# Reading a minibinder's interface with a cupin domain

The target is a bacterial cupin type-2 domain-containing protein: MSVARHPRPPELEGVKKEEIVGKYVARFSDRQADWEAFEDAKIEGWKRAQHRFIGAGGSGKHDEQNVIPARAHTLSIMFVEPGQGNAPHTHEVEETFFVLKGHLDAFVEDDDGTRTTVRLGPWDCISCPPGVIHGYDNNSLEPVWFQVMLGKGRPEAMGYTDDELYQRRDAHLKEVSK

The starting minibinder has 78 residues: SRILSWPEVLKLASQMFIRAAGSKYLDEFKAELNRRYAELKASGKEDPTDNDVRERLLQETIADFRAKYGTDSPYKRR

In silico complex, binder last:
């Protein structure tokens, strides 16, 4: 018999190891590329596929089967083809990108719209603090795979700086919550 | 990874150029990139379909235009 050094939260008291593994393990092979996870992801130049592991990220697709329930953060793997990217936006929490394969040009912007870009390769990381305008582009000839973390279990959706994209975001969130 | 056609590469390179330097000199950029690609093929020193070779060519050409003409961001302000 073993002695747990840290208490479980109440909802996990008495839950057996088989149920823990069944709920808190997510395999890539059980994911489908979601090319419609975000409203801007439907637009040429901003197409990307989300693979959800923990929580919904910015997709609004909460309580999905075969996704680990989020507690303190969300976690997804993003796939972005050459010439695609993500429009400038903010979050109210930290967002990180950790590159697994390929190259990602991550950028940050000042309020006047001027931009600084850094190229990230495999095993490189950027953390985007709350309120910092950021995004990314795949400016290479190969696809990029990268991990995305948002620092809250149920984060607000992307705060696009473009007014049209921001308004489309609200319509998308209503639709996916039904 | 698949081998891209040169028209596909040129389309991607144009998008990359606009993001990095704006659209003002796009036609000049495309002409120069085509010229450099023809020289690369004629040299016989490197595989012109290798994506690392093509990537170097693209980034060098973009960097040269940025150095000569500056930058103009195409992204909208909020």
């Amino acid at each position: 018999m073993s002695v747990a050094r840290h208490p479980r939260p109440p909802e996990l008291e008495g839950v057996k190891k088989e149920e823990i593994v069944g709920k808190y393990v997510a395999r890539f092979s059980d994911r489908q590329a979601d090319w419609e996870a975000f409203e801007d992801a439907k637009i040429e130049g901003w197409k990307r596929a989300q693979h959800r592991f923990i929580g919904a990220g910015g997709s609004g697709k909460h309580d999905e089967q075969n996704v680990i329930p989020a507690r303190a953060h969300t976690l997804s793997i993003m796939f972005v083809e050459p010439g695609q990217g993500n429009a400038p936006h903010t979050h109210e929490v930290e967002e990180t990108f950790f590159v697994l394969k390929g190259h990602l040009d991550a950028f940050v912007e000042d309020d006047d719209g001027t931009r600084t870009t850094v190229r990230l390769g495999p095993w490189d990381c950027i953390s985007c603090p709350p309120g910092v305008i950021h995004g990314y582009d795949n400016n290479s000839l190969e696809p990029v795979w990268f991990q995305v973390m948002l620092g809250k279990g149920r984060p607000e959706a992307m705060g696009y700086t473009d007014d049209e994209l921001y308004q489309r975001r609200d319509a998308h969130l209503k639709e996916v919550s039904k | 990874s698949r081998i891209l056609s040169w028209p596909e590469v040129l389309k991607l390179a144009s998008q990359m150029f606009i993001r990095a330097a704006g659209s003002k000199y796009l036609d000049e950029f495309k002409a120069e990139l085509n010229r450099r690609y023809a020289e690369l093929k004629a040299s016989g020193k490197e595989d012109p379909t290798d994506n690392d070779v093509r990537e170097r060519l693209l980034q060098e050409t973009i960097a040269d235009f940025r150095a000569k003409y500056g930058t103009d961001s195409p992204y909208k302000r909020r």

The site consists mostly of loops and neighbouring strands. From binder helix 1, L12 lies against target P82 and L141, M16 against target N139 and S140, and R19 pairs with target D137. On helix 3, E55 pairs with target R119, while Y75 in the binder's tail rests on target R115.

All structures and binding outcomes here are computed, not measured. Each step makes one or two swaps in the baseline, the best design so far.

## Helix 1 and the tail beside target D137

Q: Which way does R to T at position 19 move predicted affinity?

A: Downward. Arginine forms a salt bridge with target D137 and hydrogen bonds to target N139 and the G83 backbone. Short, neutral threonine probably cannot replace these links, though the variant has no reliable pose to inspect. The baseline stays.

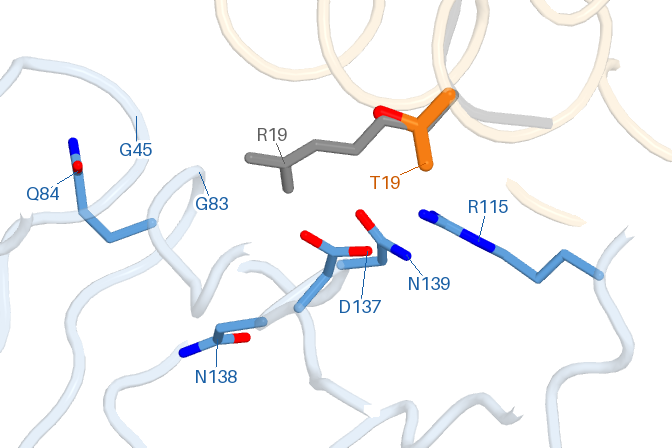
R to T at position 19, overlaid on the earlier pose, with the old side chain gray, the new one orange and target residues, including G83, D137 and N139, blue. These views use one predicted model apiece and draw its polar contacts as dashes; the discussion ignores those that don't recur across predictions.

Q: Is R to T at position 19, with R to H at position 78, predicted to be favourable for binding?

A: Unfavourable. Again the binder cannot be placed with confidence. R78 in the tail only grazed target D111, and histidine there does not rescue the threonine variant. Neither swap is kept.

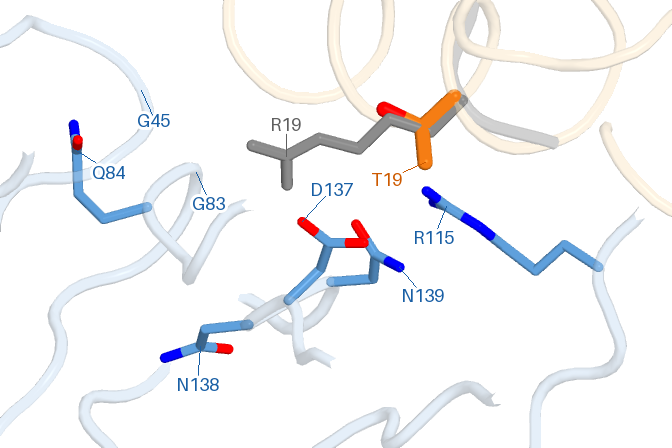
R to T at position 19, overlaid on the earlier pose near target G83, D137 and N139.

Q: Any predicted penalty from R to K at position 19 with K to Y at position 76?

A: None; it is a large predicted bonus, and both enter the baseline. K19 keeps the salt bridge, lies against target W46 and hydrogen bonds to the target backbone at G45 and G83. Where K76 had no stable partner, tyrosine leans on target R115 and hydrogen bonds to target D137. Aromatic rings suit arginine's flat face, but this step cannot divide the credit.

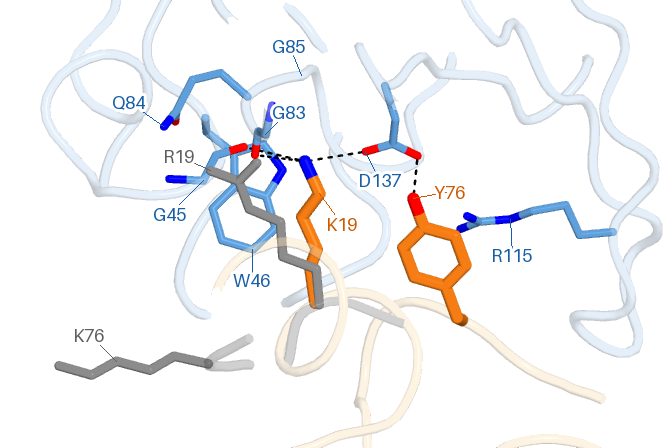
R to K at position 19 and K to Y at position 76, with the old binder overlaid on the new pose, near target W46, R115 and D137.

Q: How does predicted affinity shift with S to A at position 14 and Y to R at position 76?

A: Sharply downward, so the baseline holds. Position 14 on helix 1 has no lasting target contact with either side chain. R76 loses tyrosine's contacts with target R115 and D137, making it the likelier cause.

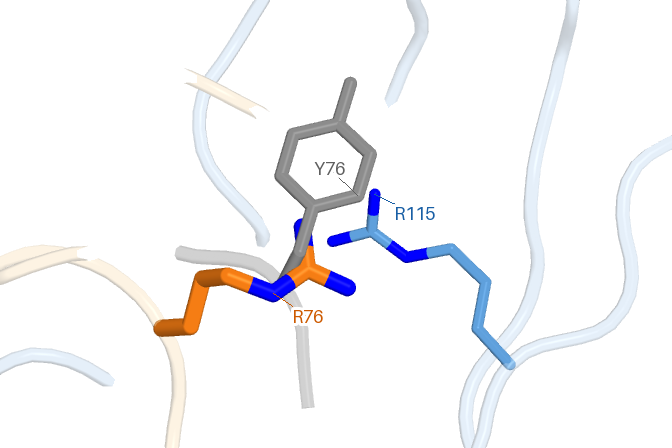
Y to R at position 76, with the old binder overlaid on the new pose, near target R115.

Q: Is Y to R at position 76 alone expected to help or hurt binding?

A: It is expected to hurt greatly, even without the swap at 14. Arginine only brushes target T114, and neighbouring Y75 loses its backbone hydrogen bond to target R115. A ring probably suits that positive target residue better than another positive charge does. Y76 stays.

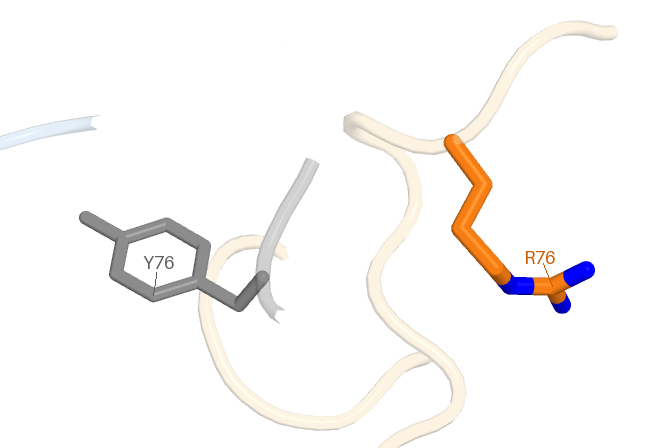
Y to R at position 76, with the old binder overlaid on the new pose and no target residue close enough to draw.

## Around target L141, and the tail at position 75

Q: Does L to I at position 12 carry a predicted binding cost?

A: No, it brings a large predicted gain, and I12 joins the baseline. In the preceding baseline, leucine contacts target P82; isoleucine contacts both that proline and target L141. Branching nearer the backbone may fit this hydrophobic pair better. The gain comes even though Y76 loses its hydrogen bond to target D137.

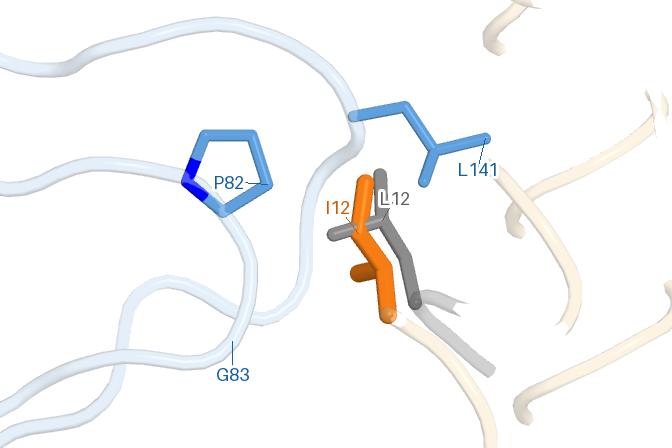
L to I at position 12 beside target P82, G83 and L141.

Q: Where does predicted affinity go with E to K at position 55 and Y to F at position 75?

A: Far down, and both are dropped. Lysine replaces the salt bridge to target R119 with a like charge close by. F75 still meets target W46 and D162 and adds target I43, but the backbone hydrogen bond to target R115 disappears. Repulsion is a plausible cause, though it is not tested alone.

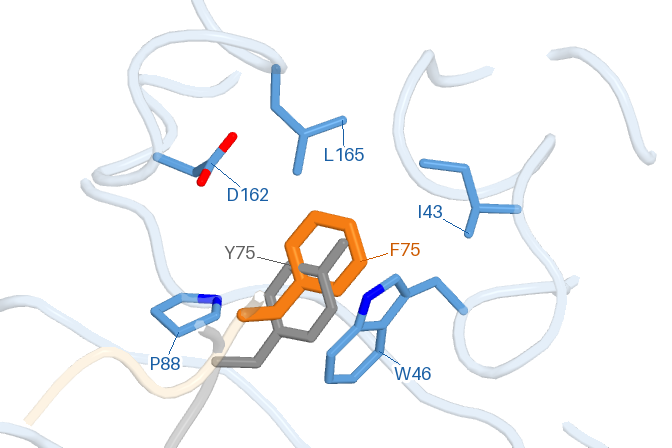
Y to F at position 75 among target I43, W46, P88, D162 and L165.

Q: Do the predictions favor E to F at position 55 with Y to T at position 75?

A: They strongly disfavor it. F55 lies against target R119 but cannot pair with its charge. Small T75 loses target W46 and scarcely reaches target D162. The whole pose shifts too, further obscuring each swap's share. The baseline is unchanged.

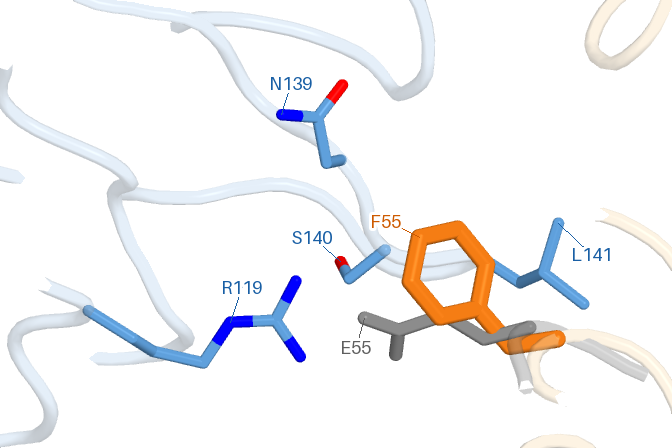
E to F at position 55 near target R119, N139, S140 and L141.

Q: Any modelled penalty from M to Q at position 16?

A: Yes, a large one, so M16 stays. Glutamine retains methionine's contacts with target G83 and N139 and adds hydrogen bonds to the target backbone at N138 and S140. The contacts alone do not explain the drop. Perhaps pulling a polar amide out of water costs more than those bonds repay.

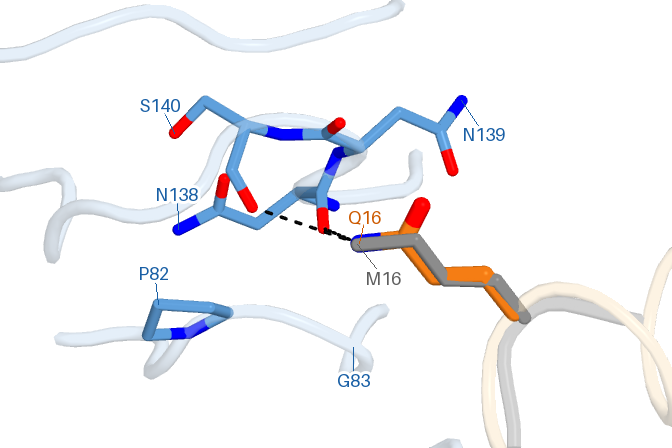
M to Q at position 16 beside target G83, N138, N139 and S140.

Q: In which direction do I to L at position 12 and M to L at position 16 send predicted affinity?

A: Steeply downward, and neither is kept. I12 spanned target P82 and L141, and M16 met target G83 and N139; the variant has no trustworthy pose. Undoing the helpful isoleucine swap probably contributes, leaving the effect of L16 uncertain.

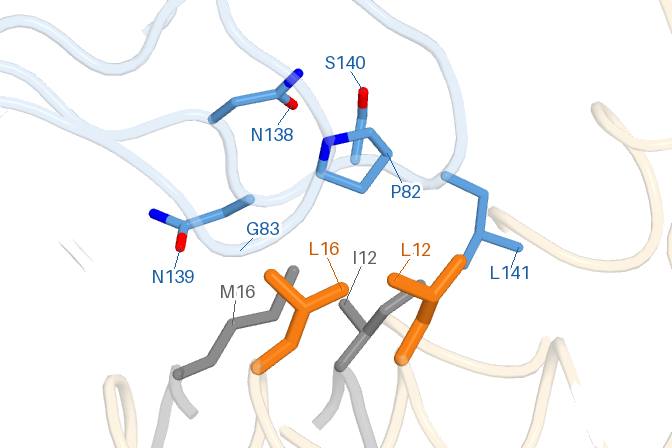
I to L at position 12 and M to L at position 16 near target P82, G83, N139 and L141.

## The target loops at N139, E44 and D162

Q: Is Q to Y at position 59, with Y to L at position 75, favourable or unfavourable for modelled binding?

A: Unfavourable, so the baseline stands. On helix 3, Y59 preserves glutamine's contacts with target N139 and adds a hydrogen bond to target R119. L75, however, gives up target W46 and D162, and Y76 comes off target R115. The loosened tail may outweigh anything gained on the helix.

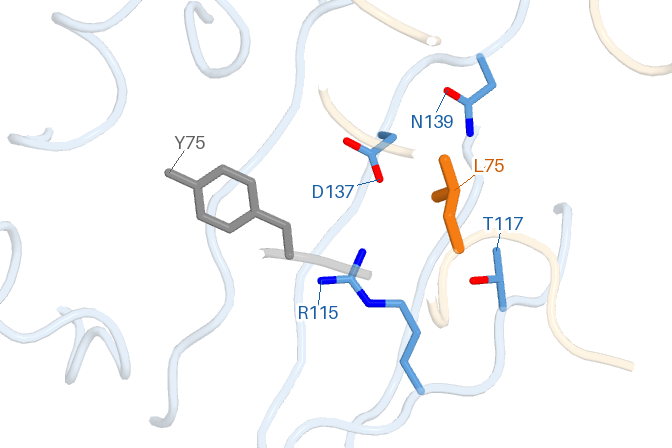
Y to L at position 75, with the old binder overlaid on the new pose, near target R115, T117 and D137.

Q: Is there a predicted price for Q to N at position 15?

A: None, and no bonus either, so Q15 remains. This helix 1 glutamine touches target E44 and G45 and hydrogen bonds to the former's backbone. Shorter asparagine still bonds to target E44 and touches target G83, suggesting that either amide serves.

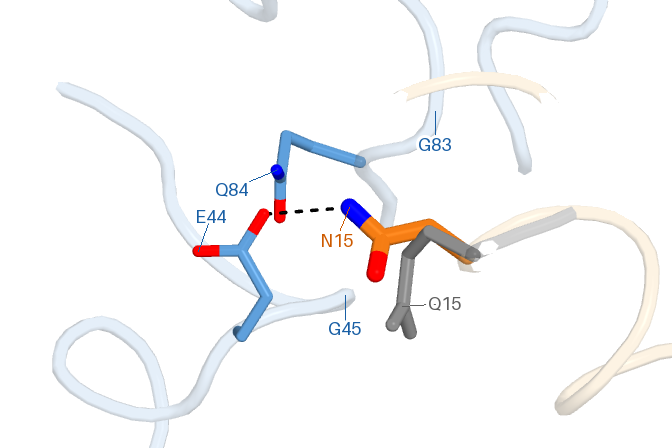
Q to N at position 15 beside target E44, G45 and G83.

Q: What happens to predicted affinity with M to L at position 16 and R to Q at position 54?

A: It falls greatly, and both are discarded. L16 keeps target N139 but loses target G83, while position 54 on helix 3 only skims target L141 before and after. Methionine's long, flexible chain may fit better than branched leucine, although the swap is not isolated.

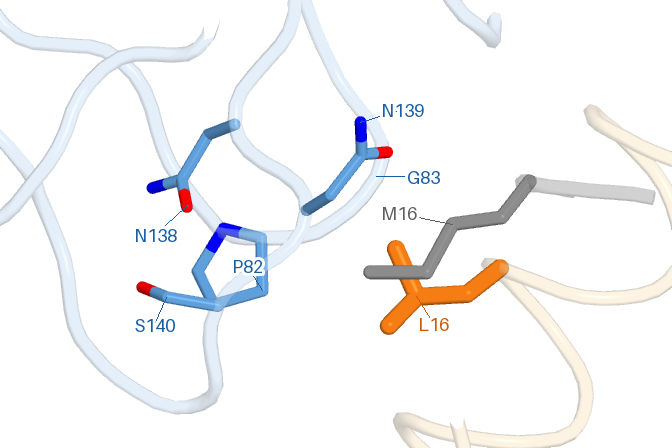
M to L at position 16 near target P82, G83 and N139.

Q: Should we expect E to G at position 55, with Y to R at position 75, to favor binding?

A: No, the prediction is unfavourable, and the baseline holds. Glycine removes the salt bridge to target R119 and generally weakens helices. R75 loses the ring's contact with target W46 and only grazes target D162. Either loss could matter.

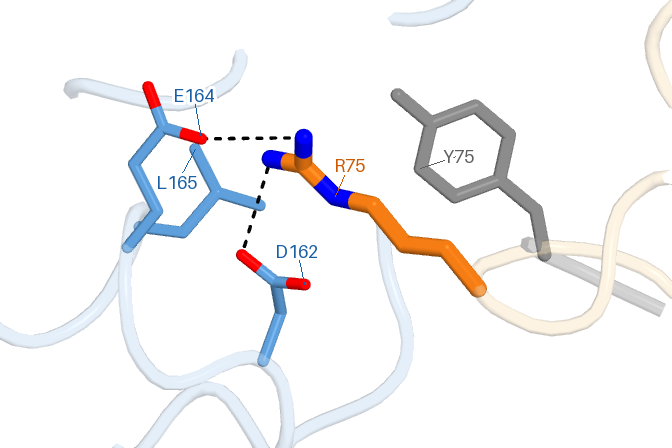
Y to R at position 75, with the old binder overlaid on the new pose, near target D162, E164 and L165.

## The salt bridges and their surroundings

Q: Any computed binding penalty from E to K at position 55 with R to M at position 78?

A: Yes, a heavy one, so neither carries forward. K55 again puts positive charge beside target R119. M78 keeps target T114 but loses arginine's contact with target G113 and its hydrogen bond to the target D112 backbone. Two large drops involving K55 strengthen the case for repulsion without proving it.

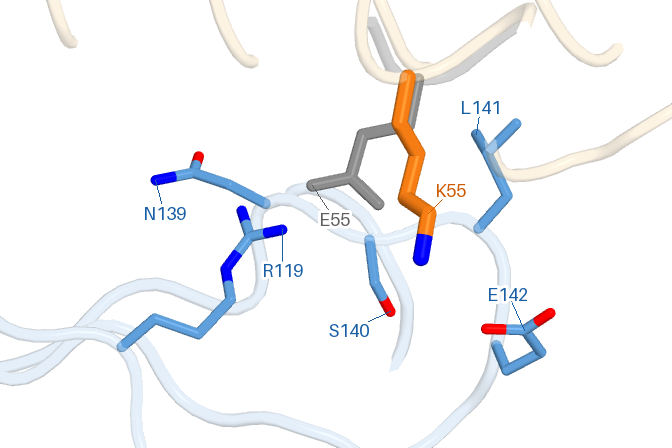
E to K at position 55 beside target R119, S140 and L141.

Q: Which way do K to R at position 19 and R to L at position 54 move predicted affinity?

A: Upward, and both join the baseline. R19 keeps the salt bridge to target D137 and hydrogen bonds to the target backbone at G45, G85, N86 and Y136, an arrangement unlike its starting one. Its broad guanidinium group can donate bonds over a wider span than lysine's amine. L54 settles against hydrophobic target L141, which R54 hardly reached. Either swap or both may be responsible.

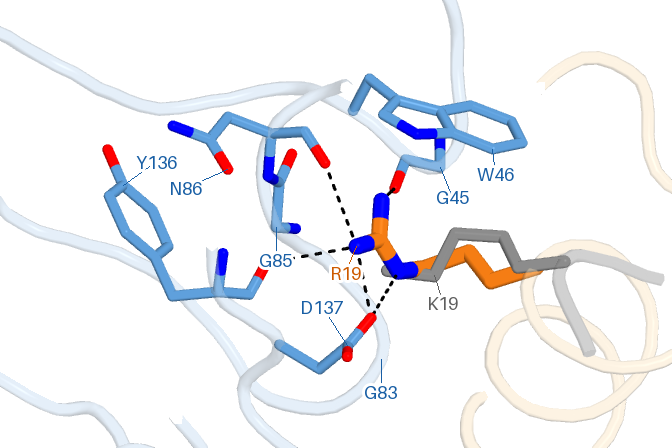
K to R at position 19 among target G45, W46, G85, N86, Y136 and D137.

Q: Is M to E at position 16, with Y to F at position 75, predicted to be favourable?

A: Strongly unfavourable, and both are set aside. No dependable pose emerges. Glutamate may bury a charge where M16 met target G83 and N139. Phenylalanine removes the hydroxyl from a ring nestled among target I43, W46, A87, P88, D162 and L165, at an unknown cost of its own.

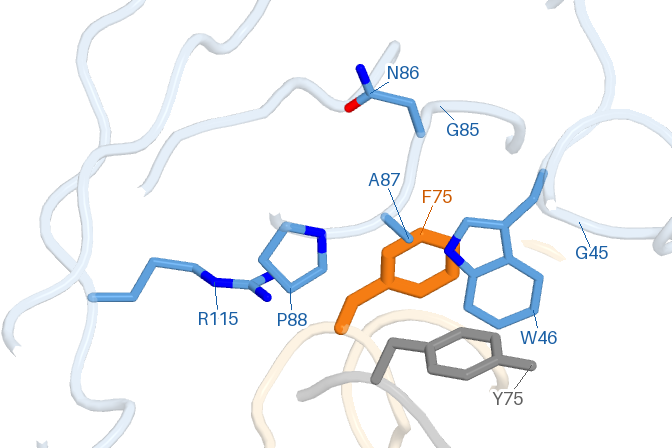
Y to F at position 75, overlaid on the earlier pose near target W46, A87, P88 and R115.

Q: Do L to D at position 54 and E to M at position 55 incur a predicted penalty?

A: Yes, a large one, and the baseline stays. The variant cannot be positioned reliably, so we reason from the old contacts. Aspartate would put a charge beside hydrophobic target L141, and methionine cannot form the salt bridge to target R119.

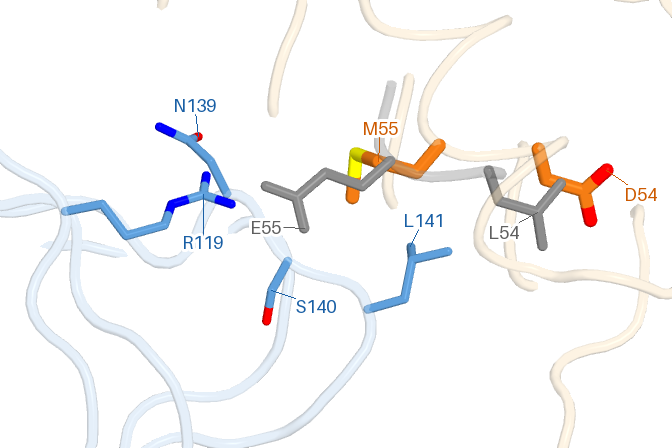
L to D at position 54 and E to M at position 55 near target R119, S140 and L141.

## The whole interface

The best design of the series is: SRILSWPEVLKIASQMFIRAAGSKYLDEFKAELNRRYAELKASGKEDPTDNDVLERLLQETIADFRAKYGTDSPYYRR

It differs from the start by I12, L54 and Y76, with position 19 back at arginine. It ranks far above the start in predicted binding, and its interface is modelled with confidence.

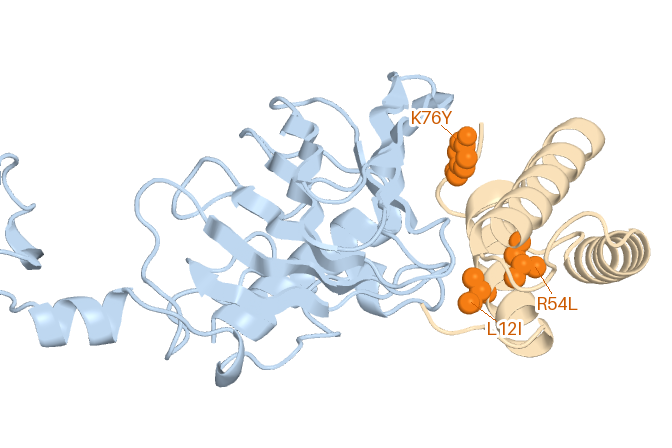
The final complex, with the target pale blue, the binder pale orange and side chains that differ from the start as orange spheres.

On helix 1, the predictions favor a long, positive side chain at 19 that reaches target D137 and nearby backbone groups. They favor isoleucine at 12 against target P82 and L141, and methionine at 16 against target G83 and N139. Position 15 accepts either amide.

On helix 3, they favor glutamate at 55 opposite target R119, and possibly leucine at 54 against target L141. In the tail, they favor tyrosine at 76 against target R115 and tyrosine at 75 beside target W46. The evidence for 54, 55 and 75 comes only from paired swaps.

The predictions argue against threonine at 19, glutamine at 16 and arginine at 76, and more tentatively against positive charge at 55, negative charge at 16 or 54, and loss of the ring at 75.